# Designing a nanobody against a DUF1150 family protein

A helical leucine stands at the center of the modelled binding site on the target, a DUF1150 family protein from Rhodobacterales. The starting binder, a 122-residue nanobody, approaches that leucine with each of its CDR loops and also reaches neighboring strands and a second helix.

Target sequence: MQATQENTHADDNRLAYVKTVDVAALPQDVQDSAEGHTQLYAVHNDTGEQLALVADRRLAFVLARQNDYTPVAVH

Starting nanobody: QVQLVETGGGLVQAGGSLRLSCAASGNVTSTYTMGWYRQAPGKQRELVAAILPRGNTVYADSVQGRFTISRDNAKNAVYLQMNSLTPEDTAVYFCNAVLFRRSRGERAREYWGQGTQVTVSS

Co-folded model of the target and the binder:
Amino acid sequence: MQATQENTHADDNRLAYVKTVDVAALPQDVQDSAEGHTQLYAVHNDTGEQLALVADRRLAFVLARQNDYTPVAVH
Amino acid sequence: QVQLVETGGGLVQAGGSLRLSCAASGNVTSTYTMGWYRQAPGKQRELVAAILPRGNTVYADSVQGRFTISRDNAKNAVYLQMNSLTPEDTAVYFCNAVLFRRSRGERAREYWGQGTQVTVSS
Repeated sequence: MQATQENTHADDNRLAYVKTVDVAALPQDVQDSAEGHTQLYAVHNDTGEQLALVADRRLAFVLARQNDYTPVAVH
Repeated sequence: QVQLVETGGGLVQAGGSLRLSCAASGNVTSTYTMGWYRQAPGKQRELVAAILPRGNTVYADSVQGRFTISRDNAKNAVYLQMNSLTPEDTAVYFCNAVLFRRSRGERAREYWGQGTQVTVSS
């Protein structure tokens, strides 16, 4: 995994990973709440825990930053 | 279970203003990121504005300076003030709530209202 951000401060920063997720691959109860979207954006911490599920990619990054994470895009 | 109900949609002339309201169940507006999305015929649903629990706001470029998102945590409500409307703002507007997980017992989820129609005539 390659971070696109320069000068990461690992001891001061918490990384969050923003991944595009196909709605069809999600649990059924999540699919029911997806309201016609085919893709969502999942925000994960460095242990793989899902912190948020967001319908807008830019908002996913803002949301992570506002919760004191440094967001990076991943596949 | 989060429930969201939008009101305030309608028909308005270009250059006019409209205020949308979103009533949320429970103690949602203080802990969830609240947002407005819109979907025009034949287009994907797009973010219009969001307000985070700490009060930071996000706006789509196309509405910056014309729309204002706000909230009233005591009433558990979120608002979208829309000024200088153009026909390109015609869409169904949806209220949205997203929880950023802060404890292990919470599940990251996204909730939507039913939508309210806004039609801007030229």

All structures and binding outcomes here come from computation, not experiment. Residues are numbered sequentially along each chain, without an antibody numbering scheme. Each variant makes substitutions in the incumbent, the best nanobody so far, and is compared with it.

## Arg54→Gln and Arg101→Ser

With Arg54→Gln in CDR2 and Arg101→Ser in CDR3, predicted binding is about the same. Gln54 preserves the hydrogen bond to the backbone of target Gln66. Ser101 keeps a backbone-to-backbone bond with target Leu51, which needs no particular side chain, and also packs against it. The starting design remains the incumbent.

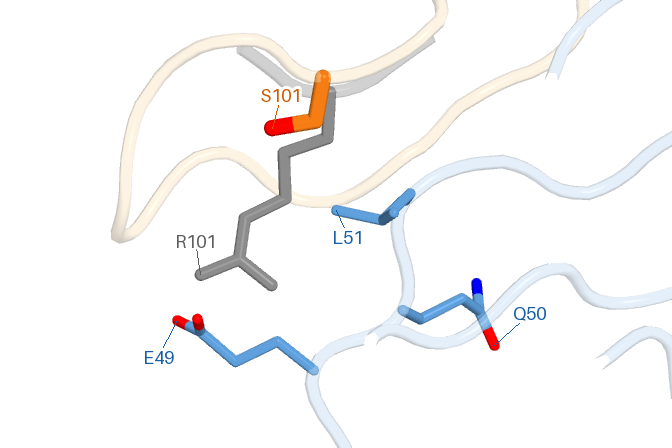
Arg101→Ser near target Glu49, Gln50 and Leu51, with the old side chain gray, the new one orange and target residues blue. Only one of the repeated predictions is pictured each time, with dashes for its possible hydrogen bonds; the description keeps to bonds found in a majority of the models.

## Phe100→Ile and Arg101→Asn

Combining Phe100→Ile and Arg101→Asn in CDR3 makes the modelled interaction much weaker, and no reliable complex emerges. Phe100 ordinarily lies among target Leu51, Ala52, Leu63, Ala64, Asn67 and Tyr69, bridging strand and helix. Isoleucine may fill this space poorly, although the pair cannot separate the two effects. Both are discarded.

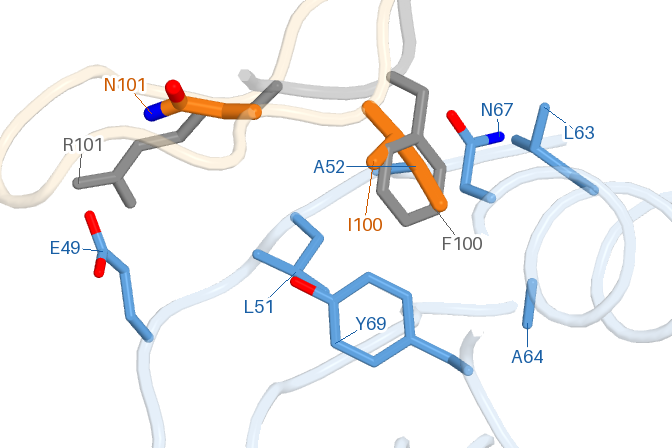
Phe100→Ile and Arg101→Asn with target Leu51, Ala52, Leu63 and Tyr69.

## Arg109→Tyr

Arg109→Tyr in CDR3 leaves computed binding essentially level. The arginine only grazes target Asp29 and Leu53, and the tyrosine finds no stable partner. Little is lost or gained, and the incumbent stays.

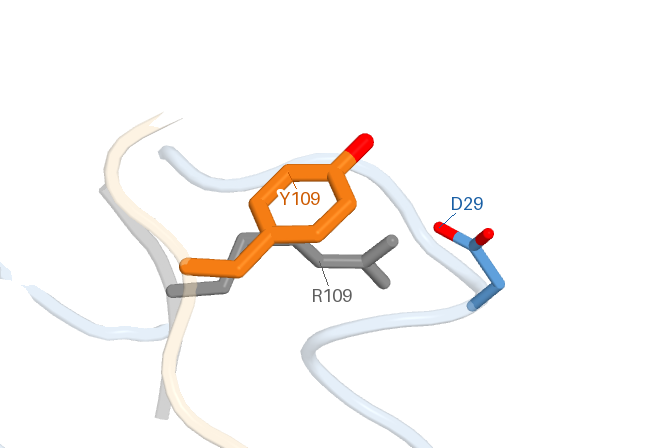
Arg109→Tyr and target Asp29.

## Leu52→Phe and Val98→Tyr

Leu52→Phe in CDR2 with Val98→Tyr in CDR3 is expected to hurt greatly. Leu52 rests on target Val62, Leu63 and Gln66, while Val98 brushes the Ala52–Val54 strand and Leu63. The variant cannot be placed with confidence and is dropped. Either ring might crowd the central helix.

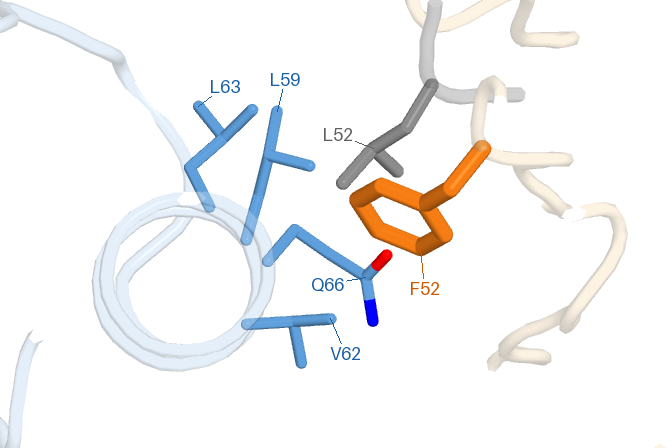
Leu52→Phe beside target Leu59, Val62, Leu63 and Gln66.

## Thr33→Phe and Ala108→Gln

Computed binding falls sharply with Thr33→Phe in CDR1 and Ala108→Gln in CDR3. The original small side chains pack on target Leu63 and Ala52, respectively. Their larger replacements may not fit, but without a dependable model of the complex neither can be singled out. The incumbent is unchanged.

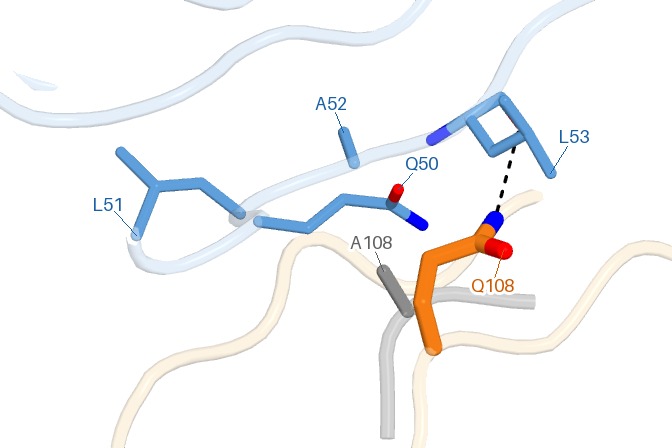
Ala108→Gln beside target Gln50 through Leu53.

## Arg54→Asn and Phe100→Trp

The predicted effect of Arg54→Asn and Phe100→Trp is neutral. Asn54 still hydrogen-bonds to target Gln66. Trp100 retains the phenylalanine's partners and extends to target Val43, so this hollow apparently accepts a larger aromatic ring. With no clear advantage, the pair is not kept.

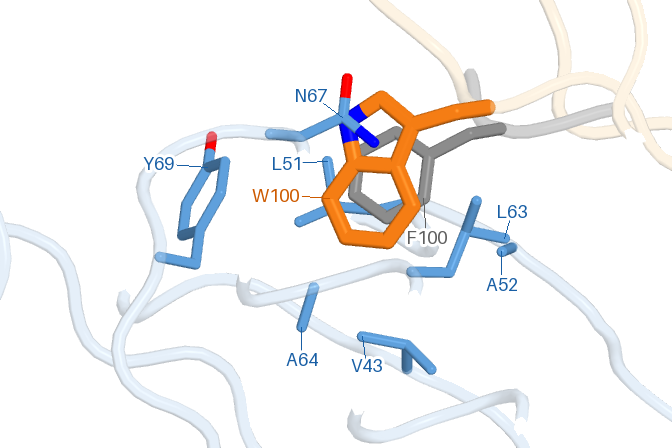
Phe100→Trp among target Val43, Leu51, Leu63 and Tyr69.

## Val98→Trp and Ala108→Asp

Predicted binding is far weaker after Val98→Trp and Ala108→Asp, with no trustworthy docking arrangement. Both original residues lie near target Ala52. Tryptophan may be too bulky there, or aspartate may bury an unpaired charge. Neither goes forward.

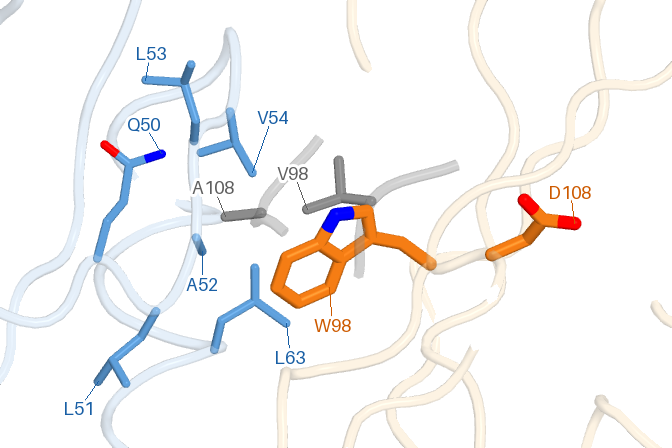
Val98→Trp and Ala108→Asp near target Gln50 through Val54 and Leu63.

## Phe100→Ile

Phe100→Ile alone has a strongly negative predicted effect and is rejected. The complex again becomes uncertain, so this substitution suffices to reproduce the earlier loss. Hydrophobicity is evidently not enough: a short, branched side chain probably cannot span target Leu51, Leu63 and Tyr69 as a broad ring does.

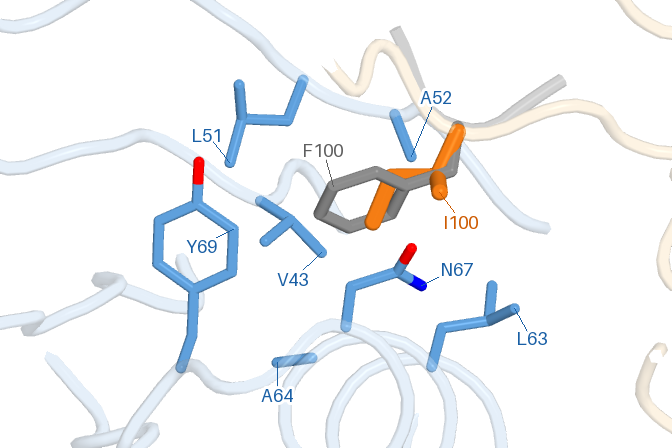
Phe100→Ile with target Val43, Leu51, Leu63 and Tyr69.

## Ala108→Asn and Glu110→Val

With Ala108→Asn and Glu110→Val in CDR3, computed binding goes up. Asn108 maintains packing on target Ala52 and adds a hydrogen bond to the Gln50 backbone. Where Glu110 touched target Ala55, valine packs on Leu40 and Leu53, and its backbone bonds to Ser33. A nonpolar side chain plausibly suits these leucines better than a carboxylate, though either substitution could supply the gain. This variant becomes the incumbent.

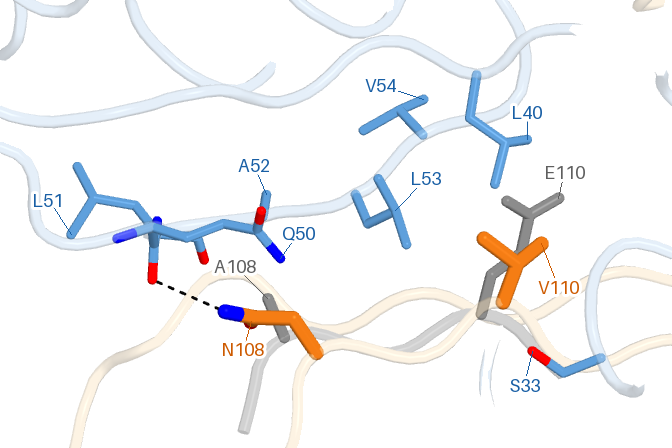
Glu110→Val and Ala108→Asn with target Ser33, Leu40, Gln50, Ala52 and Leu53.

## Asn56→Lys and Arg109→Tyr

The modelled interaction gets stronger with Asn56→Lys in CDR2 and Arg109→Tyr. Lys56 gives up a hydrogen bond to target Gln66 but packs along both Val62 and Gln66. Tyr109 now hydrogen-bonds to target Asp29 and packs on Asp29 and Val30, while binder Phe100 loses contact with Ala64.

The same tyrosine was neutral earlier. Its new neighbors at 108 and 110 may position it better, but Lys56 could also account for the improvement. Both are carried forward.

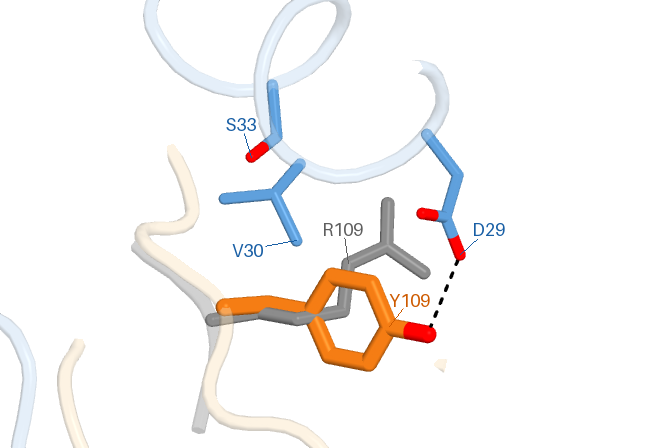
Arg109→Tyr beside target Asp29, Val30 and Ser33.

## Val110→Leu

Val110→Leu is expected to help. The backbone bond to target Ser33 persists, and packing spreads from Leu53 in the incumbent's model to include Leu40, Val54 and Ala55. Binder Tyr109 also gains contact with Ser33, although framework Tyr37 loses target Asp56. Leucine's extra reach seems to fill the nonpolar recess more fully, and it joins the incumbent.

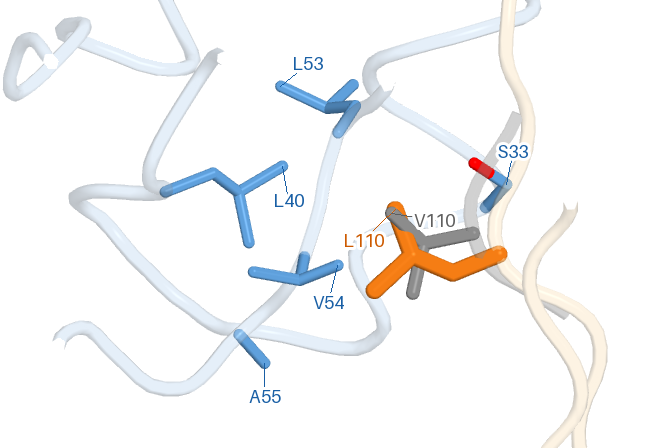
Val110→Leu among target Ser33, Leu40, Leu53, Val54 and Ala55.

## Leu110→Tyr

Leu110→Tyr sends computed binding steeply down. Tyrosine still touches target Leu40 and Leu53, but loses Val54, Ala55 and the bond to Ser33. Binder Arg107 also leaves target Pro27 and Val30. The ring is probably too large and displaces the loop, a cost that new framework contacts do not offset. Leucine stays.

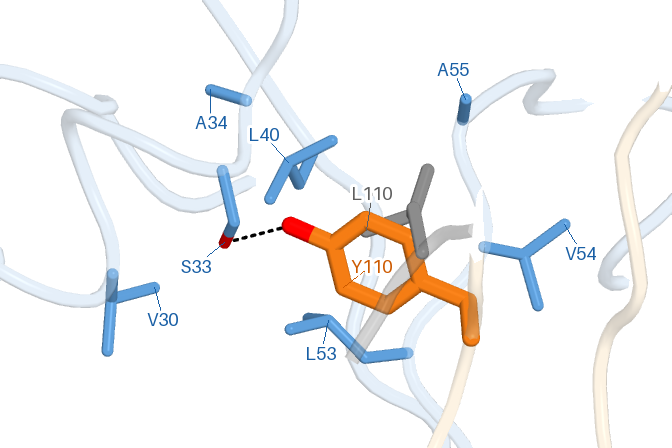
Leu110→Tyr with target Ser33, Leu40 and Leu53 through Ala55.

## Ser103→Ala and Arg104→Glu

Ser103→Ala and Arg104→Glu in CDR3 make little difference to predicted binding. Of the original residues, only Arg104 even skims the target, at Glu49. Ala103 now brushes Glu49 and the Glu104 backbone bonds to it. Tolerance of a charge reversal suggests that this stretch is peripheral. The incumbent stands.

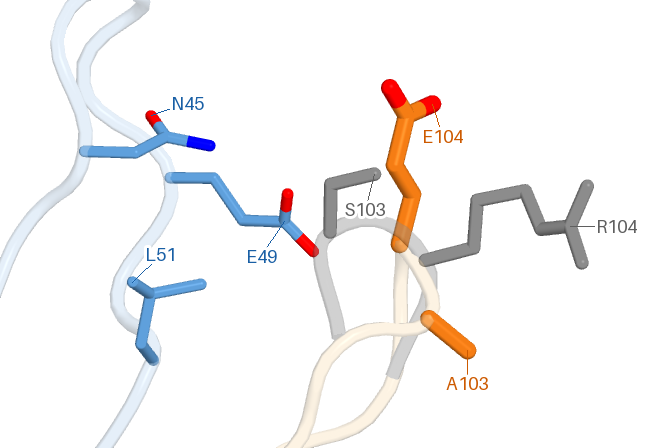
Arg104→Glu and Ser103→Ala near target Asn45, Glu49 and Leu51.

## Ser103→Thr and Arg104→Pro

The modelled interaction holds steady with Ser103→Thr and Arg104→Pro. Neither new residue makes a lasting target contact, and losing the faint touch on target Glu49 appears harmless. Even proline is accommodated, but the pair is not adopted.

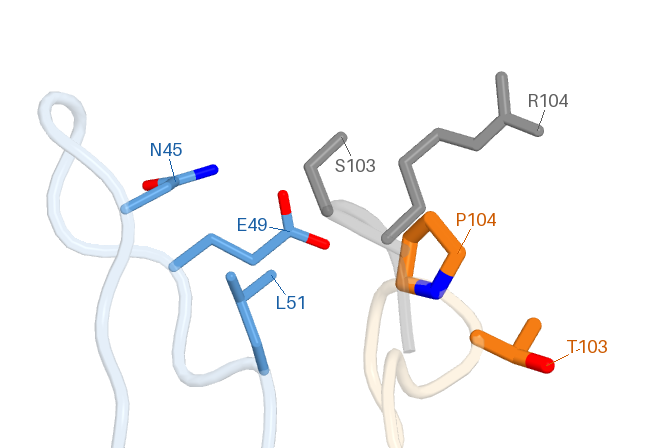
Arg104→Pro and Ser103→Thr near target Asn45, Glu49 and Leu51.

## Tyr59→Gln and Tyr109→Leu

Predicted binding is weaker with Tyr59→Gln in CDR2 and Tyr109→Leu. Gln59 retains the backbone hydrogen bond to target Arg58. Leu109, lacking a hydroxyl, abandons target Asp29, Val30 and Ser33 for Gln50 and Ala52, and binder Arg107 loses its salt bridge to Asp29. This rearrangement points to position 109 without isolating it. Both tyrosines are retained.

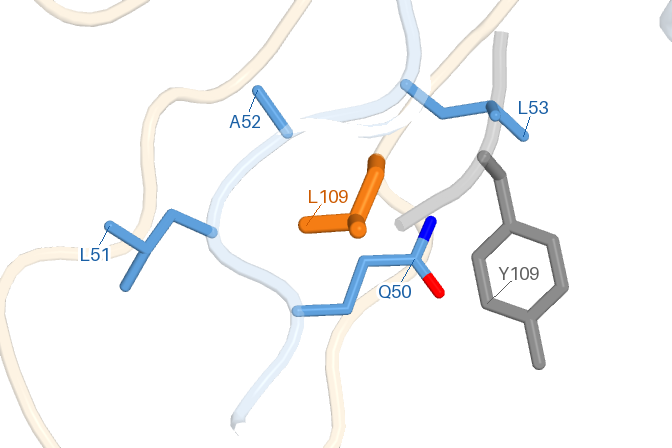
Tyr109→Leu near target Gln50 through Leu53, with the old binder overlaid on the new pose.

## Tyr109→Pro and Leu110→Tyr

Together, Tyr109→Pro and Leu110→Tyr are expected to hurt severely. Pro109 has no consistent target contact, so the link from this position to target Asp29 disappears. Tyr110 packs on target Leu40, Leu53 and Val54 but again lacks the Ser33 bond. Because Tyr110 alone causes a large predicted loss, proline's share is unclear. The variant is set aside.

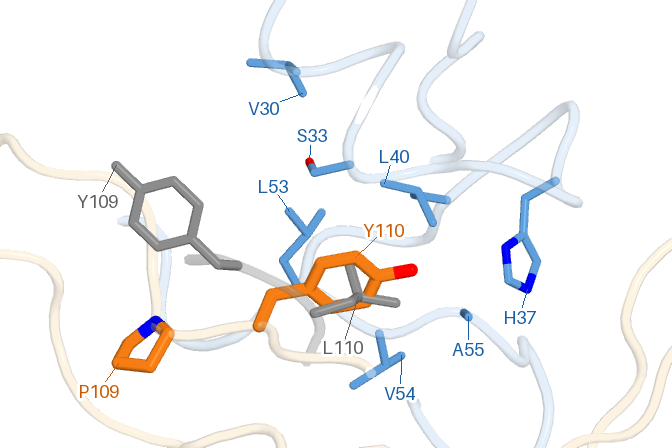
Leu110→Tyr and Tyr109→Pro with target Val30, Ser33, Leu40 and Leu53.

## Thr33→Val and Ser103→Asp

Computed binding scarcely moves with Thr33→Val and Ser103→Asp. In the incumbent, Thr33 packs on target Leu59; the similarly sized valine touches Leu63 as well. Asp103 merely grazes target Glu49. The added contacts bring no evident benefit, and the incumbent remains.

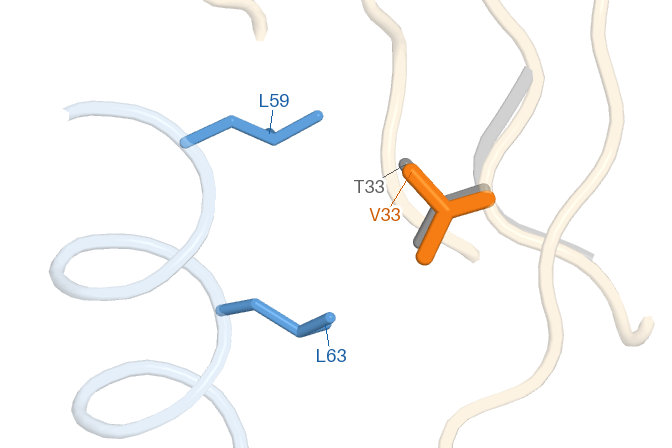
Thr33→Val beside target Leu59 and Leu63.

## Arg102→Leu

Arg102→Leu in CDR3 has no appreciable predicted effect. Arginine makes only glancing contact with target Leu51, and leucine makes none that persists. This side chain seems to contribute little, and the substitution is not kept.

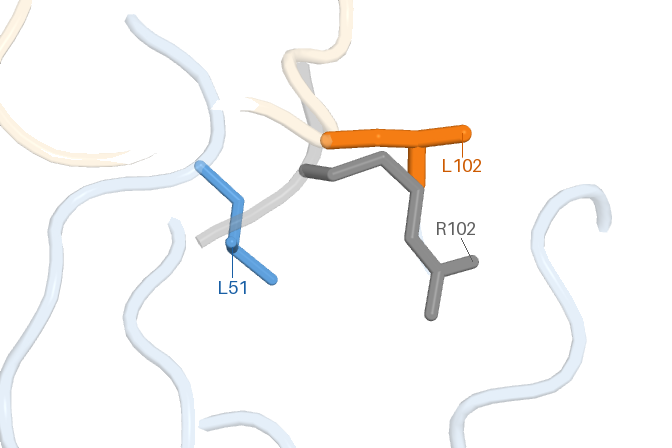
Arg102→Leu near target Leu51.

## Arg54→Ser and Phe100→Gln

With Arg54→Ser and Phe100→Gln, the modelled interaction gets far weaker. Ser54 hydrogen-bonds to target Gln66, which the arginine only brushes in the incumbent. Gln100 keeps target Leu63 and Asn67 but loses Leu51, Ala52 and Tyr69, and the backbone bond to Leu51 shifts from binder residue 101 to 102. Since position 54 tolerates other substitutions, loss of the aromatic ring is the likelier cause. Neither is adopted.

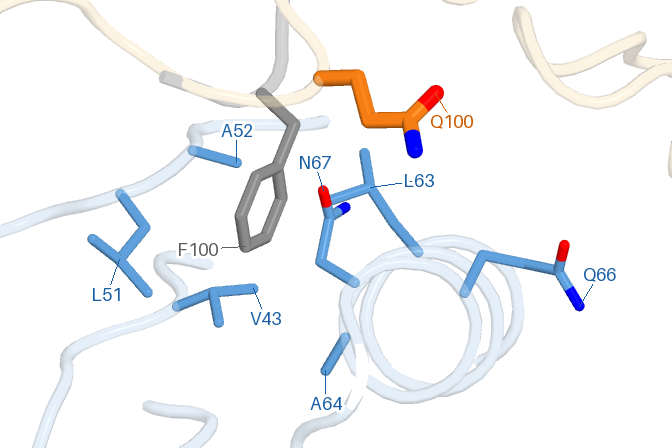
Phe100→Gln with target Leu51, Ala52, Leu63 and Asn67.

## What the target wants from a binder

The best design carries Asn56→Lys, Ala108→Asn, Arg109→Tyr and Glu110→Leu. Its predicted binding is much stronger than that of the starting nanobody, and its interface is modelled with confidence.

Final nanobody: QVQLVETGGGLVQAGGSLRLSCAASGNVTSTYTMGWYRQAPGKQRELVAAILPRGKTVYADSVQGRFTISRDNAKNAVYLQMNSLTPEDTAVYFCNAVLFRRSRGERNYLYWGQGTQVTVSS

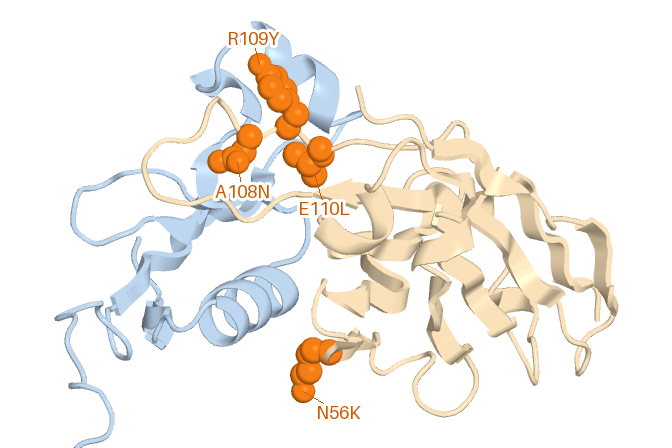
The final complex, with the target pale blue, the binder pale orange and side chains that differ from the start as orange spheres.

The predictions favor an aromatic ring, phenylalanine or tryptophan, at binder position 100, between target Leu51 and Leu63. At 110 they favor a medium-sized aliphatic side chain, leucine over valine, against target Leu40 and Leu53. Alongside it, Asn108 offers hydrogen bonds to target Gln50, while Tyr109 and Arg107 engage Asp29 and Val30. The benefit of Asn108, Tyr109 and Lys56 is seen only in combinations.

Binder Leu52, Lys56 and Val58 provide packing around target Val62, and framework Asp61 and Arg45 form salt bridges with target Arg58 and Glu35. Binder positions 54 and 102–104 appear permissive, as does the side chain at 101 provided its backbone still pairs with target Leu51.

The predictions argue most directly against isoleucine at 100 and tyrosine at 110. Evidence from paired substitutions also discourages glutamine at 100, leucine at 109, and large rings at 33, 52 or 98, where compact side chains appear to fit the target's surface better.